# Reshaping a nanobody against a bacterial cyclic nucleotide-binding domain

The target, a bacterial cyclic nucleotide-binding domain-containing protein: MVELADDKYAKYEKYRPLVESIELFDGIEFKNCIKIMAMALQSKIMTGDVIFRKGDAGREMYVVLKGRVQIVDEDVRGDRTLAVLGEGETFGEMAFFERKERSAKAVAMDNCILLALDEDRIQRLLTKSVAVRLLFNLSRMLSRRLRDTNLLLARAKEH

The starting nanobody: QVQLVESGGGLVQAGGSLRLSCTASGRTFSNDDMAWFRQAPGKEREFLATVIEILRKNYYMDSVKGRFTISRDKGKNTVYLQMDSLKPEDTAVYYCTADNILNFDVEYWGQGTQVTVSS

Co-folded model of the target and the binder:
């Protein structure tokens, strides 16, 4: 019976709307999403705090649980906003995938709650099906962001 | 030190209404996700409704949606469950919960309040 199979996780049912709001978790079974959240580091970031800077060594990928994060290209003549990310969105994936330093600055625009995921923690949850779904979700996200960047570039050339 | 205290339970006839209250003490729970669960005799604990602060919305299980309404008064550190159109199958011990999203594995539970719905 479905109720009996789900009873181990009955106390976590209240988090189902939160889990469903997270793009990275799309198509992943609820129990596996709860395991990921339980193993992740959660952090509270105040408005205006810098989460990381261009060139930093950290490689965590982040999910925004609350608030907004600004992705900024730092330049000597002034910073440029590359993206504004809201609740349920993921950032920091480039350093995570490429195993390289941060490519941009991330700054909290509001009081934020973030879920931090690193490669070691994610690897502990990798069944083949979870890993495939995570990679597909990240690929889809990167594809959308490339499309959005191309649109912004086209608009900037019109000015 | 940290306590959640439910109140407002009792005996009510089918079709009737009750309003449960849960008052927190020992610290402010204004940023916590507050929820209601129930446990009927011989059954497992069942989630009913929650206020999800980070989503700024209420969430209800289908079995109670439209009949139960969760609400919160942050100034009084209190969460409410308005229960309308009560049925005998709503008979259970009702529990209030809170947890801190920053500490996923730590949660607080009240001691429960009995609701009995007679036919």
């Amino acid at each position: 019976m479905v109720e009996l199979a789900d009873d181990k996780y009955a106390k976590y049912e209240k988090y189902r709307p939160l889990v469903e709001s997270i793009e990275l978790f799309d198509g992943i079974e609820f129990k596996n999403c709860i395991k990921i959240m339980a193993m992740a580091l959660q952090s509270k970031i105040m408005t205006g705090d810098v989460i990381f800077r261009k060139g930093d060594a950290g490689r965590e990928m982040y999910v925004v649980l609350k608030g907004r994060v600004q992705i900024v290209d730092e330049d000597v003549r002034g910073d440029r906003t590359l993206a504004v990310l809201g609740e349920g969105e993921t950032f920091g994936e480039m350093a995570f995938f490429e195993r390289k330093e941060r490519s941009a600055k991330a700054v909290a625009m509001d009081n934020c709650i973030l879920l931090a995921l690193d490669e070691d923690r994610i690897q502990r949850l990798l069944t083949k099906s979870v890993a495939v779904r995570l990679l597909f979700n990240l690929s889809r996200m990167l594809s959308r962001r490339l499309r959005d960047t191309n649109l912004l570039l086209a608009r900037a050339k019109e000015h | 030190q940290v306590q959640l205290v439910e109140s407002g339970g009792g005996l009510v006839q089918a079709g009737g209404s009750l309003r449960l209250s849960c008052t927190a003490s020992g610290r402010t729970f204004s940023n916590d996700d507050m929820a209601w669960f129930r446990q009927a005799p011989g059954k497992e604990r069942e989630f009913l409704a929650t206020v999800i602060e980070i989503l700024r919305k209420n969430y209800y299980m289908d079995s109670v949606k439209g009949r139960f309404t969760i609400s919160r008064d942050k100034g009084k550190n209190t969460v409410y469950l308005q229960m309308d159109s009560l049925k005998p199958e709503d008979t259970a011990v009702y529990y209030c919960t809170a947890d801190n999203i920053l500490n996923f594995d730590v949660e607080y539970w009240g001691q429960g309040t009995q609701v009995t719905v007679s036919s």

The site combines a helical region of the target, including Lys11, Tyr12, Pro17, Leu18 and Met37, with loop residues Lys14 and Tyr15 and strand residues such as Gln42, Lys44 and Ile113. The binder meets it with CDR2, CDR3 and part of its framework. Both chains are numbered sequentially, without an antibody numbering scheme.

Every structure here, and every gain, loss or tie in binding, is computed rather than measured. Each mutant is built from and compared with the best design so far, the current lead.

## 1. D105G

With D105G in CDR3, predicted affinity rises sharply, and the mutant becomes the current lead. The binder's Asp105 has no stable contact with the target, and glycine only grazes the target's Lys11 and Tyr12. New contacts hardly explain the gain. Removing the side chain may let the loop bend more freely or settle closer to the helix.

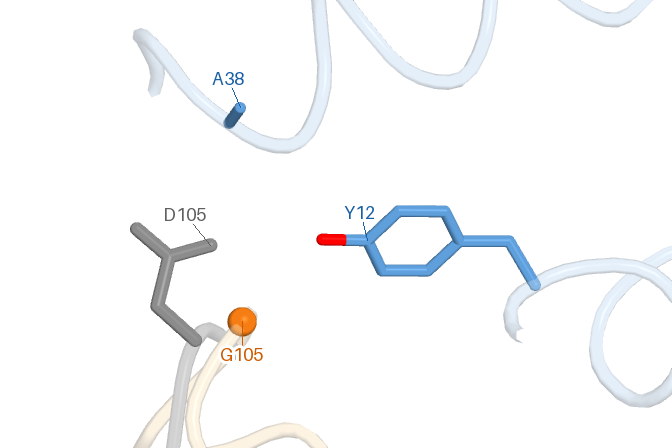
D105G near target residues Tyr12 and Ala38, with the old side chain gray, the new residue orange and the target blue. Only one of the repeated predictions is pictured each time, with dashes for its possible hydrogen bonds; the description keeps to bonds found in a majority of the models.

## 2. I54W, A98D and N100L

Together, I54W, A98D and N100L score level with the current lead and are not kept. In CDR2, Ile54 rests against the target's Leu18, Leu65, Lys66 and Ile113. Tryptophan gives up Leu18, reaches Glu87 and hydrogen-bonds to the Leu65 backbone. Binder position 98 stays out of contact, while Leu100 gains a backbone hydrogen bond to the target's Tyr15. The binder's Asp33 loses its own bond to that tyrosine, so gains and losses may cancel.

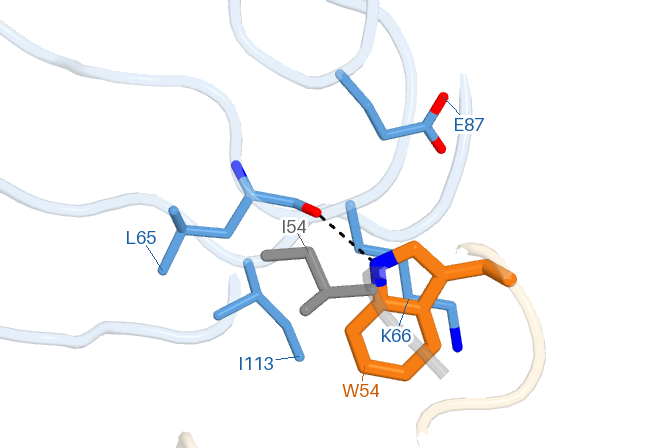
I54W with target Leu65, Lys66, Glu87 and Ile113, the old binder overlaid on the new pose.

## 3. E107D

The replacement E107D leaves predicted affinity about where it was, and the current lead stands. The binder's Glu107 forms a salt bridge with the target's Lys11, which the shorter aspartate only brushes. That bridge apparently contributes little, as is common for charge pairs exposed to water.

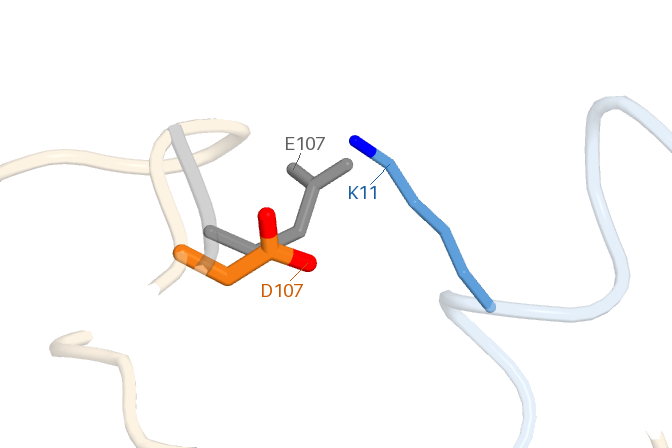
E107D beside the target's Lys11.

## 4. L55I and Y59M

Pairing L55I with Y59M in CDR2 is computed to be strongly unfavorable. In the current lead, Leu55 covers the target's Pro17 and Leu18, and Tyr59 lies against Arg16 and Pro17. The mutant cannot be placed reliably on the target. Branching nearer the backbone at 55, or losing the flat ring at 59, could spoil the fit around the proline.

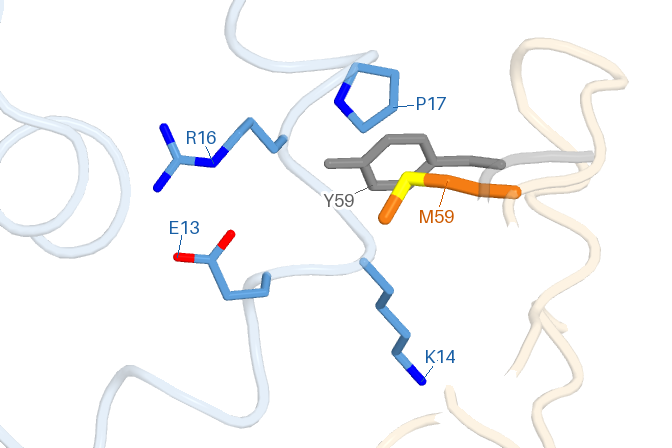
Y59M with target Glu13, Lys14, Arg16 and Pro17.

## 5. I101D and L102H

The CDR3 mutant carrying I101D and L102H scores far below the current lead. The binder's Ile101 normally nestles among the target's Tyr15, Leu18, Met37 and Ile113, while Leu102 lies along Gln42, Ser43, Lys44 and Ile113. No dependable pose emerges for the mutant. Burying a carboxylate in such greasy surroundings is probably costly, though the more polar histidine may share the blame.

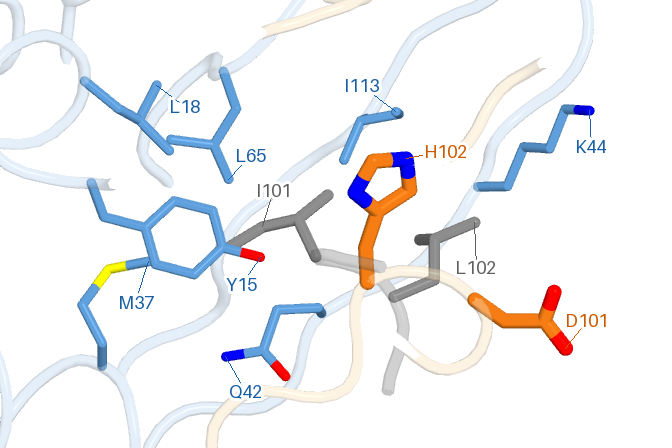
I101D and L102H overlaid on the earlier pose, with target Tyr15, Leu18, Met37, Gln42, Lys44, Leu65 and Ile113.

## 6. L55S and R56E

Combining L55S and R56E is predicted to destabilize the complex severely. The binder's Arg56 sits near the target's Lys66, so reversing its charge might relieve a repulsion. Serine, however, offers little to replace Leu55's packing against the target's Pro17 and Leu18. The mutant's docking is too uncertain to tell which change does the damage.

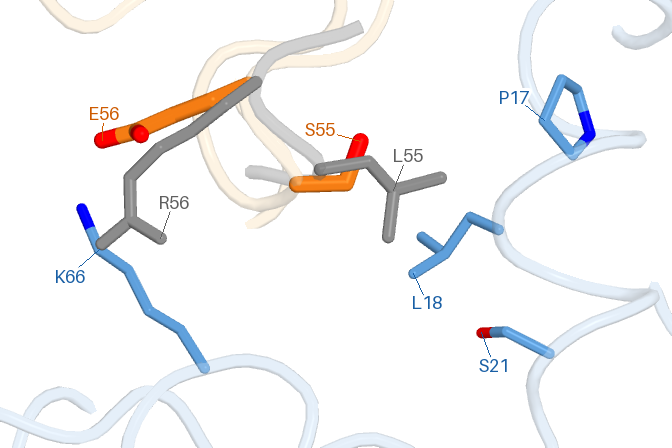
L55S and R56E near target Pro17, Leu18, Ser21 and Lys66.

## 7. A35E and G105I

Predicted affinity falls steeply with A35E and G105I. Both remove small binder residues that only skim the target: Ala35 of CDR1 at Lys14, and Gly105 at Lys11 and Tyr12. Glutamate could in principle pair with Lys14, but the model finds no convincing arrangement. Either position may lack room for a larger side chain.

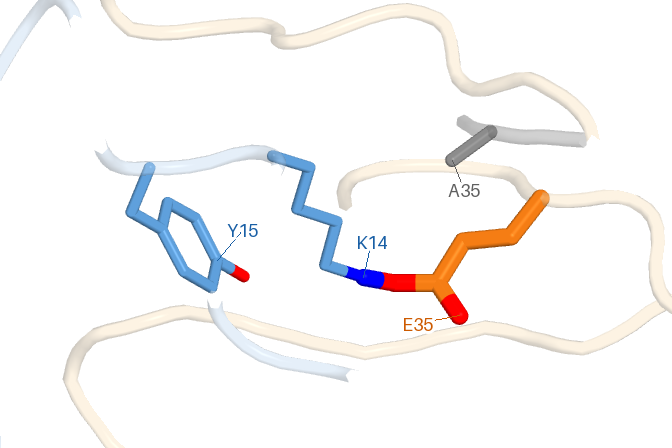
A35E near target Lys14 and Tyr15.

## 8. I52L and F104W

The mutant with I52L and F104W is superior by the score and takes over as the current lead. In CDR2, Leu52 keeps isoleucine's contact with the target's Pro17 and adds Tyr15. In CDR3, Trp104 touches the same target residues as phenylalanine: Tyr12, Tyr15, Ile34, Met37 and Ala38. Its larger ring may fill this hydrophobic patch better. The binder's Asp33 also gains contacts with Lys14 and Tyr15, while Ile101 loses Tyr15. Neither replacement can claim the gain alone.

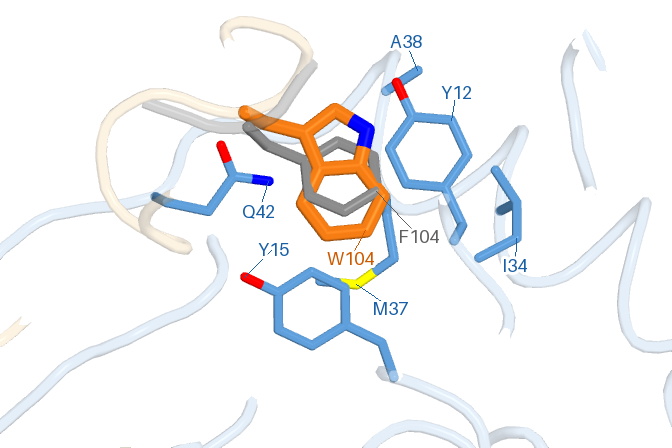
F104W among target Tyr12, Tyr15, Ile34, Met37, Ala38 and Gln42.

## 9. D99V, L102S and G105F

Introducing D99V, L102S and G105F puts the mutant far below the current lead by the score. The binder's Asp99 makes a salt bridge to the target's Lys14 and a hydrogen bond to Tyr15, and valine can make neither. Ser102 retains only faint contact with the strands that leucine covered, and Phe105 merely grazes the target's Ala38. The binder's Asp33 also lets go of Lys14 and Tyr15. Polar and nonpolar losses probably add up.

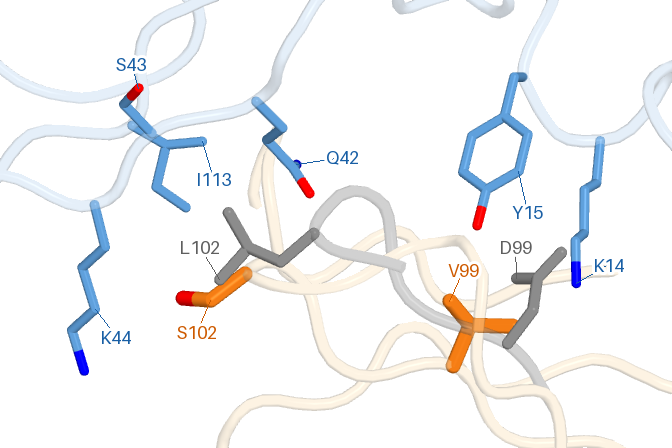
L102S and D99V with target Lys14, Tyr15, Gln42, Ser43, Lys44 and Ile113.

## 10. G105E

On its own, G105E is computed to be unfavorable. Glutamate finds no lasting partner, although the target's Lys11 lies near the glycine it replaces. Neighboring packing suffers too: the binder's Ile101, Trp104 and Glu107 lose the target's Met37, Ala38 and Lys11, respectively. A side chain at 105 seems to disturb how CDR3 sits, consistent with the first mutant.

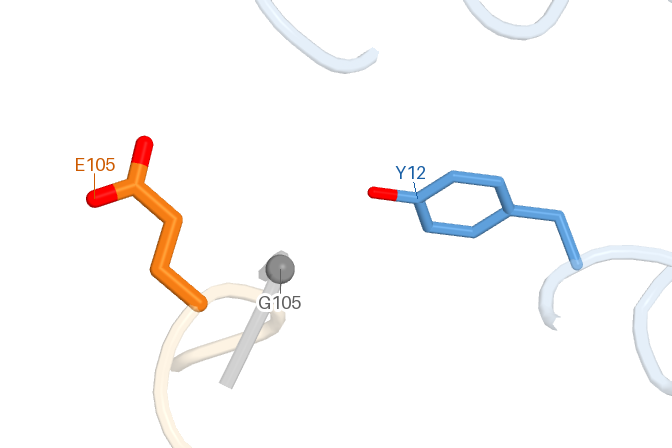
G105E near the target's Tyr12.

## 11. N31D, D99S and I101V

Predicted affinity rises with N31D, D99S and I101V, and all three pass into the current lead. Binder position 31 has no persistent contact before or after. Ser99 trades aspartate's salt bridge for a hydrogen bond to the target's Lys14 and keeps the bond to Tyr15. Val101 gives up Met37 and Leu65, retains Ile113 and picks up Tyr15.

Nearby, the binder's Ala35 now packs against Lys14, Thr97 hydrogen-bonds to it, and Asn100 makes a backbone bond to Tyr15. The smaller side chains may allow a closer fit, though their separate effects are unknown.

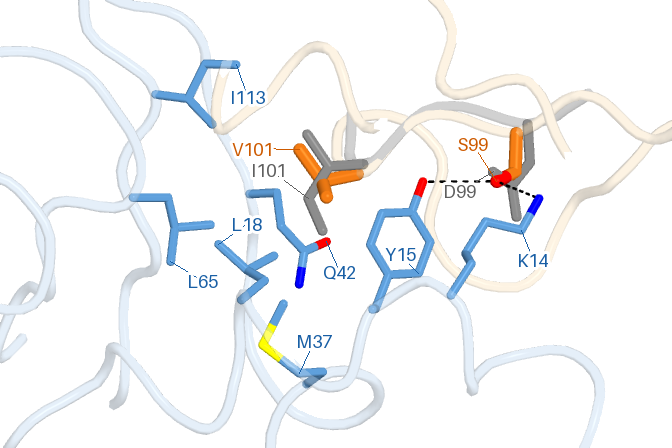
I101V and D99S with target Lys14, Tyr15, Leu18, Met37, Gln42, Leu65 and Ile113.

## 12. L55K and T97I

Adding L55K and T97I is computed to be roughly neutral, so neither is carried forward. Lys55 loses the target's Pro17 but still lies against Leu18, and it gains a hydrogen bond to Ser21 and a salt bridge to Glu87. Lysine's long carbon chain can plausibly stand in for part of a leucine. Ile97 forfeits threonine's hydrogen bond to the target's Lys14, which may offset any benefit.

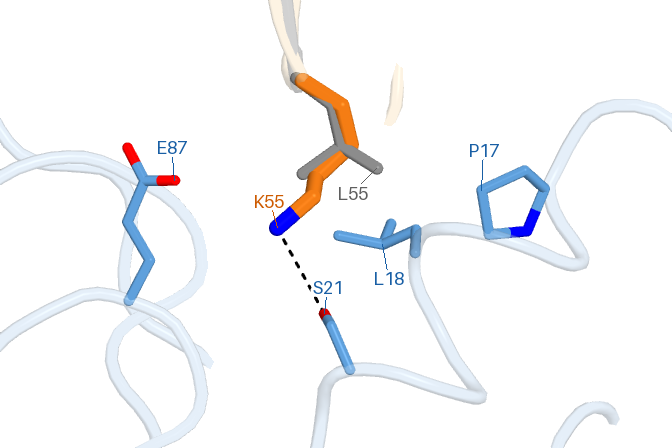
L55K with target Pro17, Leu18, Ser21 and Glu87.

## 13. D33G, N100V and G105P

The combination of D33G, N100V and G105P is markedly inferior by the score. Gly33 cannot reproduce aspartate's hydrogen bond and packing with the target's Tyr15, and Val100 loses the backbone bond to the same residue. Gly105, which in the current lead makes a backbone hydrogen bond to the target's Lys11, gives way to a proline that does not. Proline's rigidity may also distort the loop.

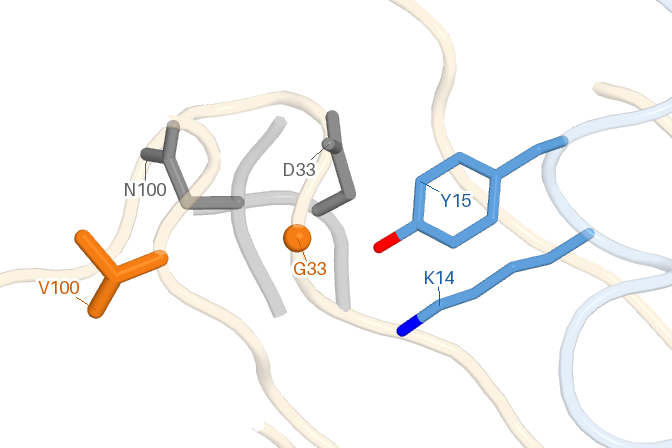
D33G and N100V near target Lys14 and Tyr15.

## 14. A35Y, S99F and G105H

With A35Y, S99F and G105H, predicted affinity drops a long way. Rings replace three small binder residues that sit against the target's Lys11, Lys14 and Tyr15, and phenylalanine cannot supply Ser99's side-chain hydrogen bonding. Crowding is a likely cause, but there is no trustworthy pose in which to check it.

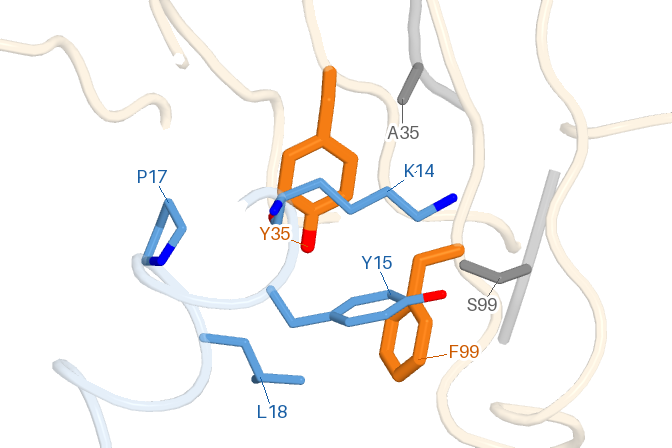
S99F and A35Y near target Lys14, Tyr15, Pro17 and Leu18.

## 15. D33I and S99E

The pair D33I and S99E scores below the current lead. Ile33 still touches the target's Tyr15 but cannot hydrogen-bond to it. Glu99 keeps serine's bond to Tyr15 and forms a salt bridge with Lys14, and the binder's Asp31 gains another with Lys66. Meanwhile, the binder's Ala35, Leu52 and Ile54 lose packing against Lys14, Tyr15 and Leu18, respectively. The new charge pairs do not appear to repay the looser fit.

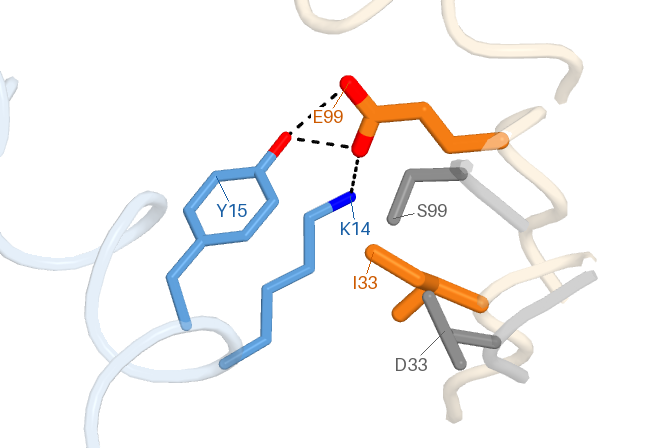
S99E and D33I with target Lys14 and Tyr15.

## 16. Y59M and G105K

Together, Y59M and G105K are predicted to destabilize the complex greatly. The binder's Tyr59 spans the target's Lys14, Arg16 and Pro17, whereas methionine reaches only Pro17. Lys105 loses glycine's backbone bond to the target's Lys11 and brings a positive charge toward a lysine-rich surface. Either loss could account for the result.

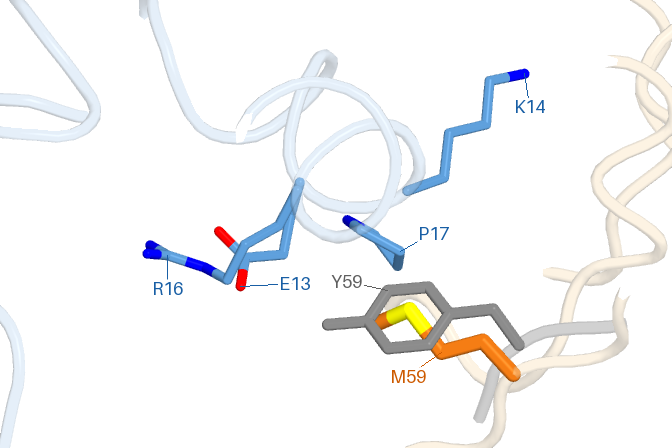
Y59M with target Glu13, Lys14, Arg16 and Pro17.

## The final design and what the target wants

The best design is mutant 11, which scores far above the start and has a confidently modelled interface. It carries N31D, I52L, D99S, I101V, F104W and D105G.

Its sequence: QVQLVESGGGLVQAGGSLRLSCTASGRTFSDDDMAWFRQAPGKEREFLATVLEILRKNYYMDSVKGRFTISRDKGKNTVYLQMDSLKPEDTAVYYCTASNVLNWGVEYWGQGTQVTVSS

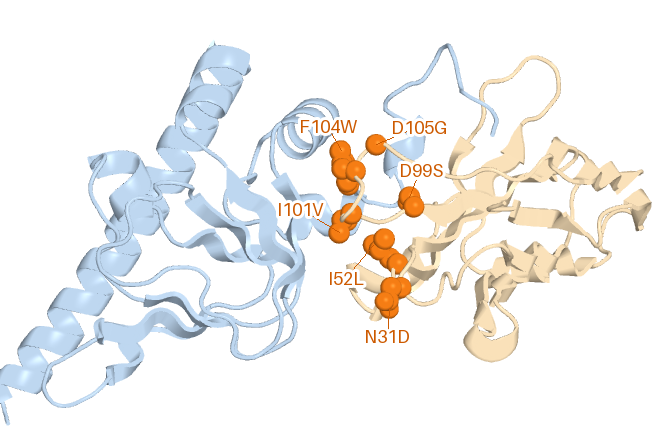
The final complex, with the target pale blue, the binder pale orange and side chains that differ from the start shown as orange spheres.

The predictions most clearly favor glycine at binder position 105, beside the target's Lys11 and Tyr12. Aspartate and glutamate are each inferior in direct comparisons, and every other residue tried there belongs to a much poorer combination.

They also favor nonpolar cover for the target's hydrophobic patches: a large aromatic at 104 against Tyr12, Tyr15, Ile34, Met37 and Ala38, valine or isoleucine at 101, and leucine at 102 along the strands. Around the target's Pro17 and Leu18, the preferred set is Leu52, Ile54, Leu55 and Tyr59, although mutants containing Trp54 or Lys55 hold level.

The target's Lys14 and Tyr15 appear to want compact neighbors that can hydrogen-bond, such as the binder's Asp33 and Ser99, with a small Ala35 alongside. Much of this evidence comes from combined replacements, so it is less certain for any one position. On balance, the predictions argue against bulk at 35 and 99, polar residues at 101 and 102, and trading close packing for extra salt bridges.